# Binding a strand edge and helix face on a DUF2007 protein

An exposed β-strand edge offers backbone hydrogen bonds only to a partner that lines up with it closely. At this site on a DUF2007 domain-containing protein from Bacillota, the edge lies beside a helix bearing both acidic and hydrophobic side chains. A binder has to pair with the strand while covering that mixed surface.

Target sequence: MWTVVYIAPNRARAETLKEKLVSEGVLVTIRSAGVPHQNSGGAVEILVPESEAEEAHEILTSTVLV

Starting design, an 84-residue minibinder: MRRRRRRGERVIPGYARDKETGLILVYVIYEDDEGRIVVEFGIVEDEETIEGFDEDERNDLGYFIARDEEEAERIVERLVRRLR

Folding the sequences together gives this model.
Amino acid sequence: MWTVVYIAPNRARAETLKEKLVSEGVLVTIRSAGVPHQNSGGAVEILVPESEAEEAHEILTSTVLV
Amino acid sequence: MRRRRRRGERVIPGYARDKETGLILVYVIYEDDEGRIVVEFGIVEDEETIEGFDEDERNDLGYFIARDEEEAERIVERLVRRLR
């Protein structure tokens, strides 16, 4: 039922985006993405229920460019 | 868009300019190793930098994951609207 909607470049960014989604009422969790071999393996997946995916994309698109 | 796609087989690049701000959204849509549709994106300030857009600039912000190309196209449309 969970789907990945965004991959953040690091955990700090992911937590910021998660906080925005939570403030808008979206159920969300984050987890480490599949690892590359190095530090860039700090990428973090942002997951929401499938029923929330469109709303999550809407919120995130309004957030990541500002 | 309507084609069958394989991992790394096709990249759909594009850009859209906002006339009021002059900012340009650049984006790339492709299928990753797991079969998910990726939307990489970035903002550039003028047309000369569109050709210089590369993976490092695309990855500074992160990227969207869509379940299909139609969802990815809607993500791009939302990003274009948010240029202004």

Each effect reported here rests on a model's assessment of the interface, so structures and outcomes alike are computed, not measured.

Initially, the binder's fourth strand pairs through Y63 and I65 with target I7 and V5, and binder L61 hydrogen-bonds to target Y6 from the preceding loop. Binder F64 lies against target Y6, H57, L60, T61 and V64, while binder F41 meets target Y6, V64 and L65. The binder's helix runs along the target's helix. Each step is compared with the baseline, the best design up to that point.

## The helix end and the entry loop

Step 1, R82→N/L83→F, is predicted to be advantageous. At the end of the binder's helix, N82 keeps the arginine's contact with target S62 and adds a hydrogen bond to the backbone of target T61. F83 rests against target L65, which the leucine only grazed, although binder I43 loses its contact there. A short amide and a broader hydrophobic face plausibly suit this spot, but their contributions cannot be separated. Both mutations enter the baseline.

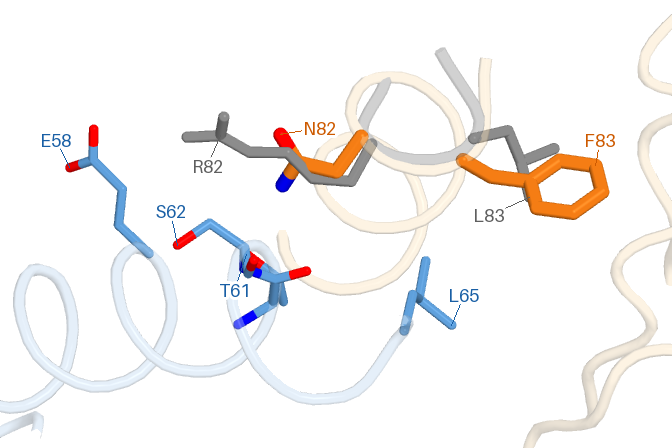
R82→N/L83→F near target E58, T61, S62 and L65, with old side chains in gray, new ones in orange and target residues in blue. Dashes in these pictures mark polar contacts in a single prediction; the text goes by what most predictions agree on, which may be fewer bonds.

In step 2, M1→L/L61→Q is predicted to be tolerated, with no real gain, so the baseline stands. The binder's first residue has no lasting target contact in either form. Loop residue 61 bonds to target Y6 through its backbone, which glutamine supplies just as leucine does.

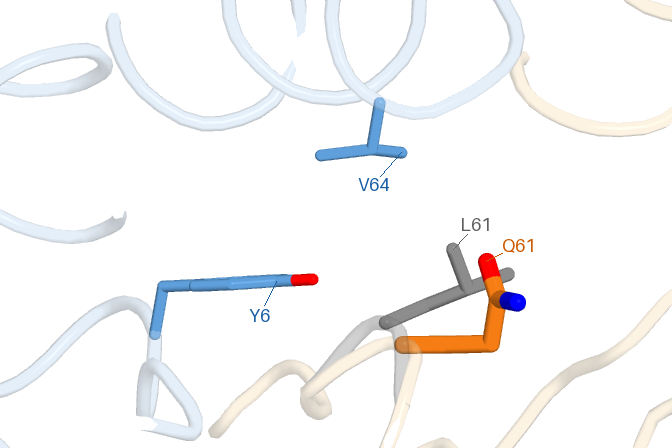
L61→Q beside target Y6 and V64.

## The pairing strand and the helix face

Step 3 combines Y63→F/L79→V and is predicted to be damaging. Binder F63 preserves the pairing and side-chain contact with target I7, and V79 still reaches target T61 and L65. However, binder F41 loses its hold on target V64 and L65. A shorter, β-branched residue in the helix may disturb that hydrophobic cluster, though this pair cannot establish it.

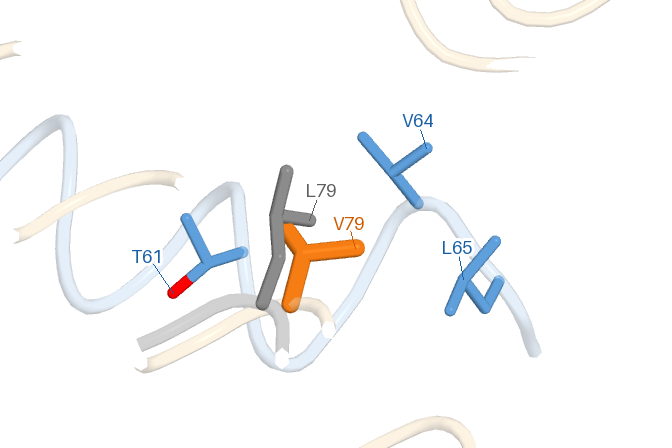
L79→V with target T61, V64 and L65.

The prediction for step 4, R78→L/L79→M, is that it is tolerated, and neither mutation is kept. Binder L78 covers target E58 and T61 as the arginine did, and M79 takes over the contacts with target T61 and L65. Binder R74 also meets target E54, while N82 trades its bond to the target T61 backbone for another to the same residue. These two helix positions seem to accept other sizeable aliphatic surfaces.

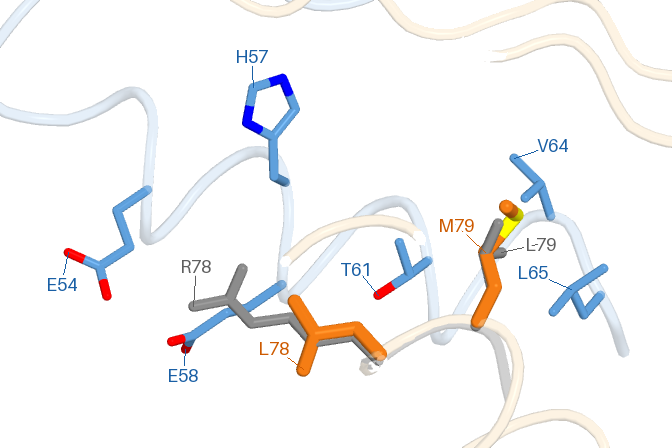
R78→L/L79→M facing target E54, H57, E58, T61, V64 and L65.

For step 5, I65→D/N82→Y, the predicted effect is severely damaging. The variant cannot be placed on the target with confidence, so its contacts are unknown. Binder I65 had lain against target V4, V5 and I7 while its backbone bonded to target V5 and H57. Aspartate would put a charge on that nonpolar surface and is a poor strand former. That is a likely cause, though tyrosine also removes the amide of binder N82.

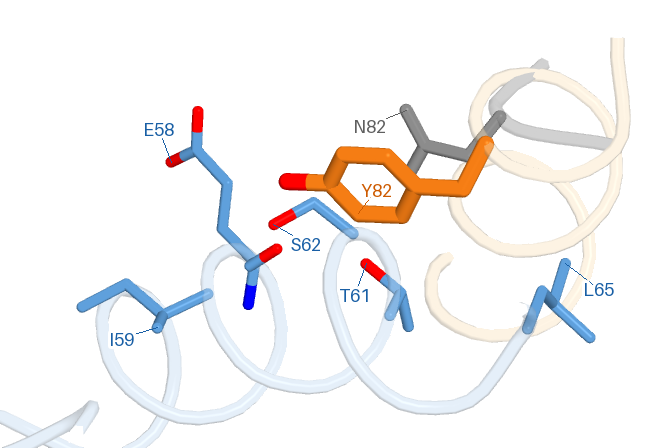
N82→Y laid onto the earlier design's pose, near target E58, I59, T61, S62 and L65.

## The hydrophobic patch and the adjoining sheet

Step 6 brings F41→L/F83→R, which is predicted to be damaging. Binder F41 spanned target Y6, V64 and L65, whereas leucine only skims L65. R83 still lies against target L65, and binder L61 joins it, but binder L79 loses that contact. At target H57, binder E71 gains a hydrogen bond as F64 loses touch. Poorer coverage of the hydrophobic patch is a reasonable explanation, with either mutation possibly contributing.

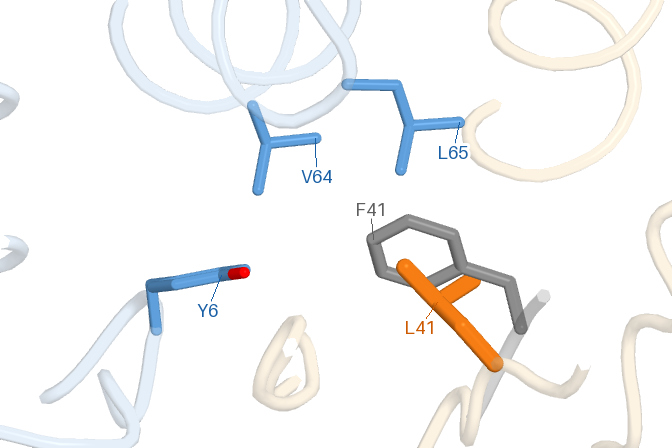
F41→L opposite target Y6, V64 and L65.

V26→A/Y63→F, in step 7, is predicted to be advantageous, and both mutations are carried forward. The contacts do not explain why: binder residue 26, in the second strand, stays clear of the target, and F63 engages target I7 just as tyrosine did. Since Y63→F also appears in step 3, suspicion for that loss shifts toward L79→V, although V26→A could be masking a cost here.

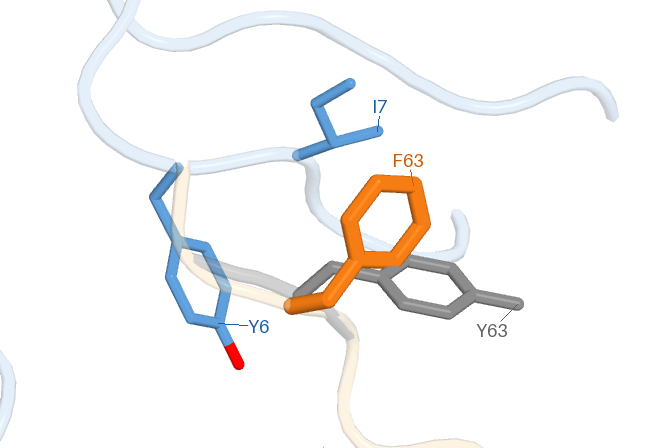
Y63→F alongside target Y6 and I7.

## The surface around target V4, V5 and I7

Step 8, I65→Y/I75→Y, is predicted to be severely damaging. No reliable binding geometry emerges. In the baseline, binder I65 sits against the target strand and binder I75 against target H57, so two bulky rings may crowd the region where strand and helix dock together.

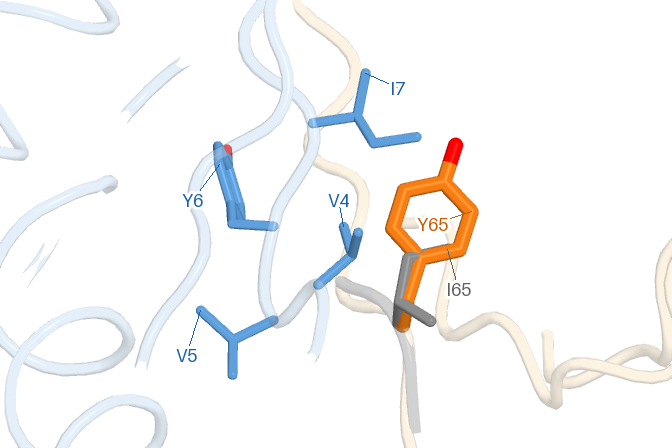
I65→Y laid onto the earlier design's pose, with target V4, V5, Y6 and I7.

Step 9 makes I65→Y alone, and the predicted result is damaging. Binder Y65 retains the backbone bonds to target V5 and H57 and still touches V4 and I7, but no longer nestles against V5. A new contact between binder I43 and target L65 does not compensate. The flat ring apparently fits less well than branched isoleucine, and the larger loss in step 8 suggests that I75→Y adds harm in that combination.

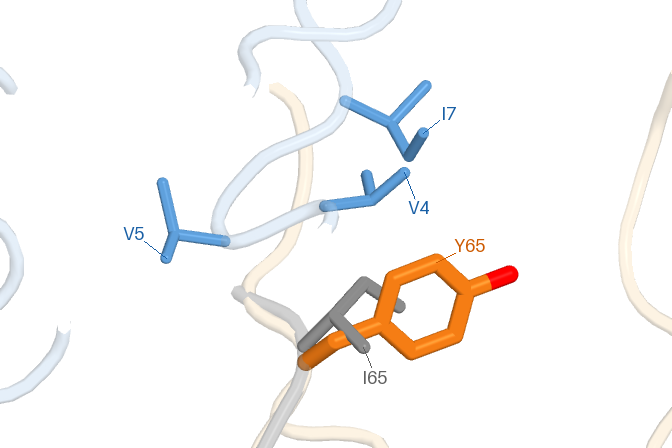
I65→Y against target V4, V5 and I7.

With F41→L/I65→H, step 10 is predicted to be severely damaging. Like tyrosine, binder H65 keeps the backbone bonds and the contacts with target V4 and I7 but gives up close packing with V5. Binder L41 again leaves target Y6 and V64 and hardly reaches L65. Weakening two hydrophobic contact areas at once could account for the size of the loss.

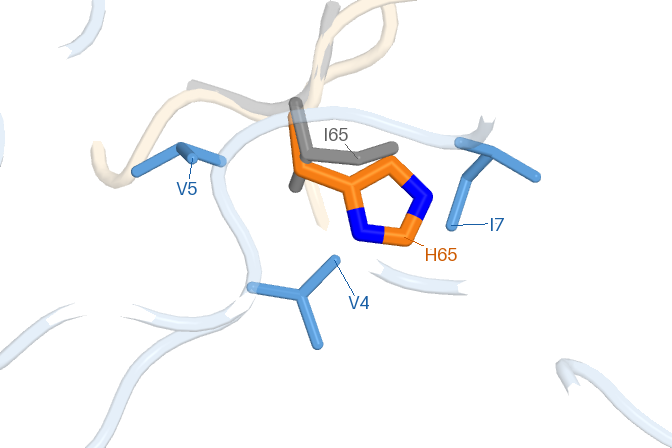
I65→H against target V4, V5 and I7.

## The loop near target P9 and the interface rim

Step 11, D60→P/N82→Y, is predicted to be damaging. In the binder's loop, proline gives up the aspartate's faint contact with target P9, and neighboring L61 loses its bond to target Y6. Binder Y82 still touches target T61 and S62 but lacks the hydrogen bond to the T61 backbone. Either loss could matter. The complex remains interpretable with Y82, which points further toward I65→D as the main problem in step 5.

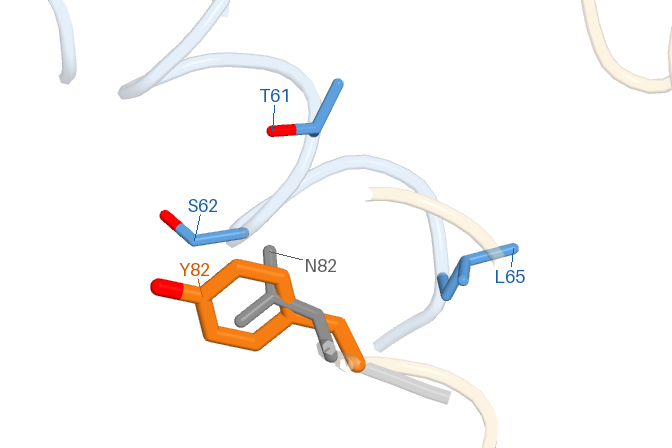
N82→Y near target T61, S62 and L65.

A severely damaging effect is predicted for step 12, F41→M/G62→W. Binder M41 only brushes target V64 and L65. Tryptophan, replacing a loop glycine that lay lightly against target Y6, I7 and P9, now contacts Y6 and V64, former partners of the phenylalanine. Meanwhile binder L61 loses its bond to target Y6, and binder F63 and F64 lose side-chain contact with target I7 and H57, respectively. The new ring seems to reach the patch at the expense of the strand's fit.

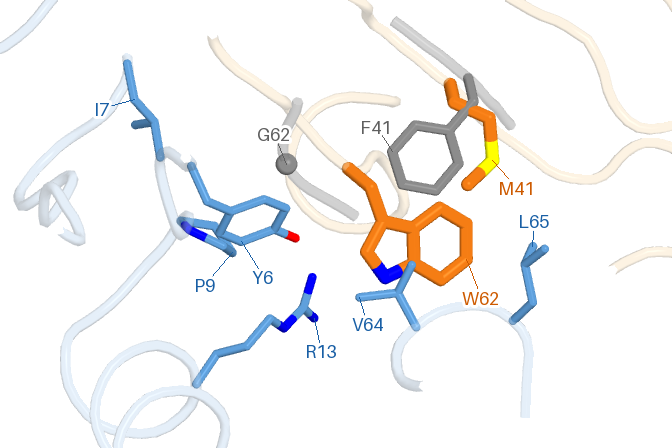
F41→M/G62→W among target Y6, I7, P9, R13, V64 and L65.

Step 13 pairs R36→Y/N82→L, predicted to be tolerated, and the baseline is unchanged. Binder R36, in the third strand, is only marginally in contact with target E45 in this baseline, and tyrosine is equally marginal at target V4. Binder L82 covers target T61 and S62 without the hydrogen bond. Binder F63 and F83 lose packing, while binder M1 and R4 gain contacts along target I7 to P9. The N82 bond therefore looks dispensable here, though the gains may offset its loss.

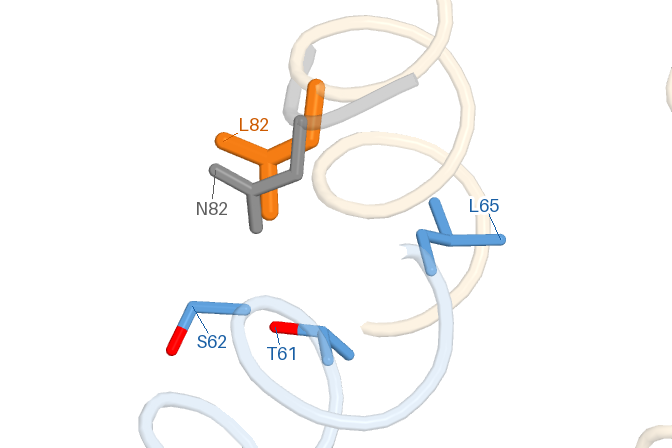
N82→L near target T61, S62 and L65.

## The strand edge around target Y6 and I7

The single mutation of step 14, F63→K, is predicted to be advantageous and joins the baseline. Binder K63 maintains the backbone pairing with target I7 and still lies against it, and binder D60 now settles onto target P9. Lysine's methylene chain can evidently stand in for the ring. Its charge may suit an exposed position near an acidic target, but no salt bridge appears to support that idea.

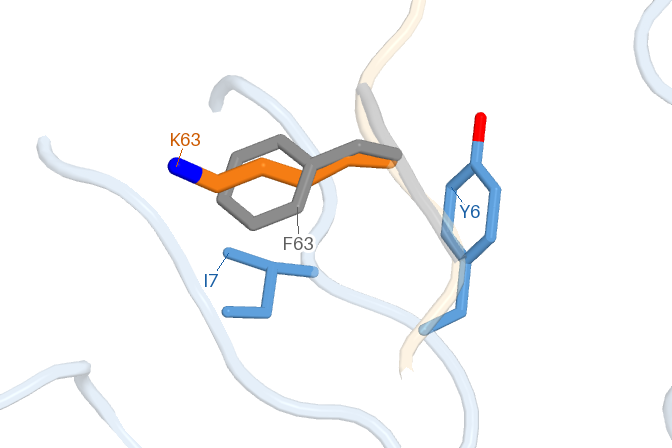
F63→K alongside target Y6 and I7.

Step 15, G62→P/I65→V, is predicted to be severely damaging. Binder V65 reproduces the isoleucine's contacts, and P62 touches the target only lightly, much as glycine did. The losses are in the loop, where binder D60 leaves target P9 and binder L61 no longer bonds to target Y6. That pattern suggests proline distorts the approach to the pairing strand.

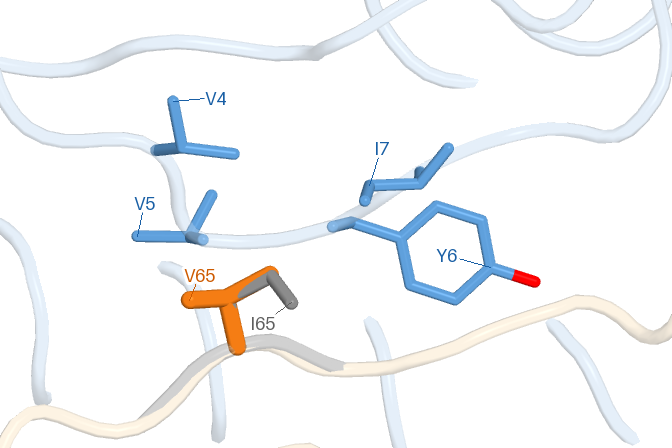
I65→V with target V4, V5, Y6 and I7.

In step 16, F41→Y is predicted to be damaging. Binder Y41 keeps the contacts with target Y6, V64 and L65 and even adds a hydrogen bond to Y6. Yet binder D60 parts from target P9, and binder F64 from target H57. Accommodating the hydroxyl may shift the binder enough to cost more than the bond returns.

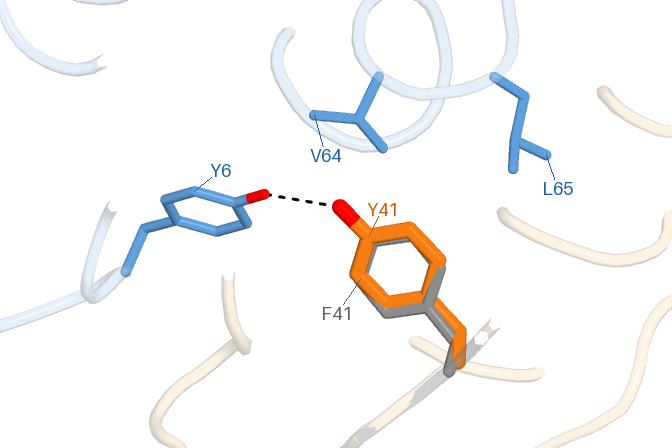
F41→Y facing target Y6, V64 and L65.

Step 17, F41→Y/I43→V, is also predicted to be damaging. Binder Y41 again bonds to target Y6, now without lying against it, and the same contacts with target P9 and H57 disappear. Binder residue 43 merely grazes target L65 as either isoleucine or valine, so trimming it offers no apparent relief for the tyrosine.

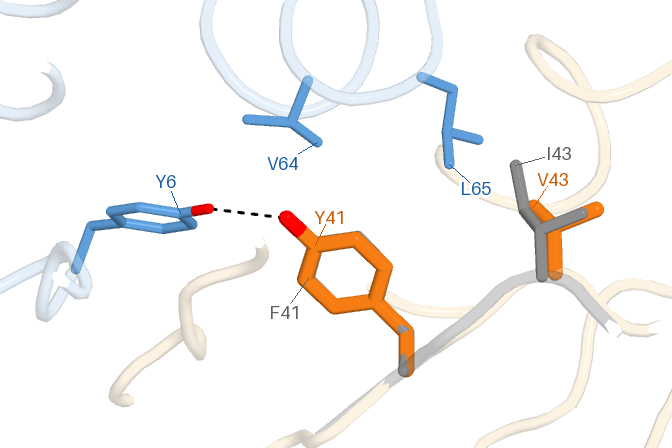
F41→Y/I43→V facing target Y6, V64 and L65.

For E20→R/I65→V in step 18, the prediction is damaging. Binder loop residue 20 makes no lasting target contact with either charge, and V65 keeps the isoleucine's partners. Binder I43 gains target L65, but binder D60 and F64 lose target P9 and H57. Valine may fill its site less fully, although an indirect effect of the charge reversal cannot be excluded.

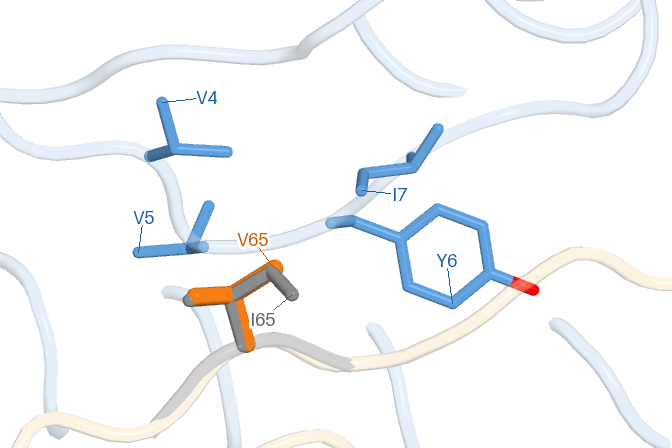
I65→V against target V4, V5, Y6 and I7.

Step 19, G62→P on its own, is predicted to be severely damaging. Binder P62 presses against target Y6, while binder L61 loses its bond to that residue and binder D60 loses target P9. Proline alone is thus enough for a loss like that of step 15. Glycine probably permits a close approach and a backbone shape that larger or more rigid residues cannot match.

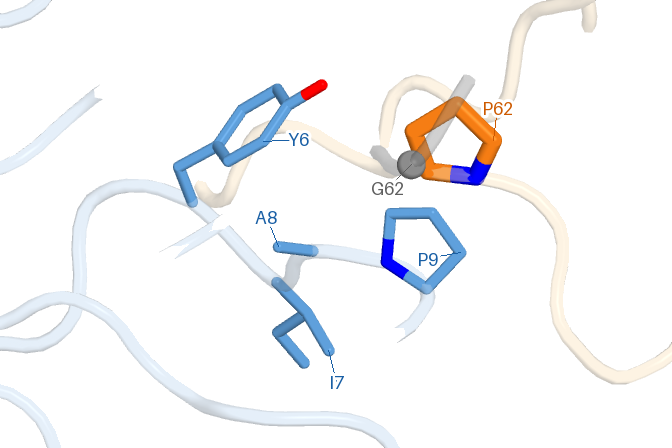
G62→P beside target Y6, I7, A8 and P9.

## What the target asks of a binder

The best design is the baseline from step 14, which differs from the start by V26→A/Y63→K/R82→N/L83→F. Its modelled interface is confident, and it is predicted to be far better than the starting design.

Final sequence: MRRRRRRGERVIPGYARDKETGLILAYVIYEDDEGRIVVEFGIVEDEETIEGFDEDERNDLGKFIARDEEEAERIVERLVRNFR

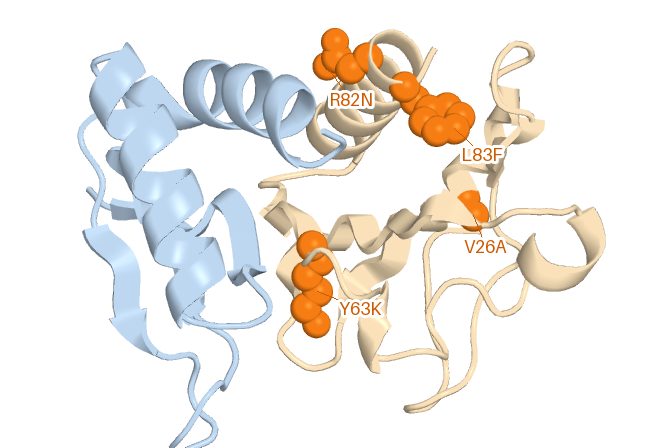
The final complex, with the target in pale blue, the binder in pale orange and side chains that differ from the start as orange spheres.

The predictions favor a binder strand paired with target V5 and I7, entered through a loop that preserves the backbone bond to target Y6. They favor glycine at binder position 62, lysine over phenylalanine at 63, and isoleucine at 65 against target V4, V5 and I7. Every replacement at 62 or 65 fares worse, though only G62→P and I65→Y are tested alone.

Across target Y6, V64 and L65, the favored residue is phenylalanine at binder position 41. Binder F64 makes broad contact between the target's strand and helix but is never varied, so its importance is inferred from the structure alone. On the binder's helix, the predictions support I75 against target H57 and leucine or methionine at 79. Positions 78 and 82 appear more permissive, even though the final model has a salt bridge from binder R78 to target E54 and a hydrogen bond from binder N82 to the target T61 backbone.

The predictions argue against proline or bulk in the entry loop, rings or negative charge at binder position 65, and smaller side chains or an added hydroxyl at 41. A new contact or hydrogen bond is a poor trade when it loosens the fit along the target's strand edge.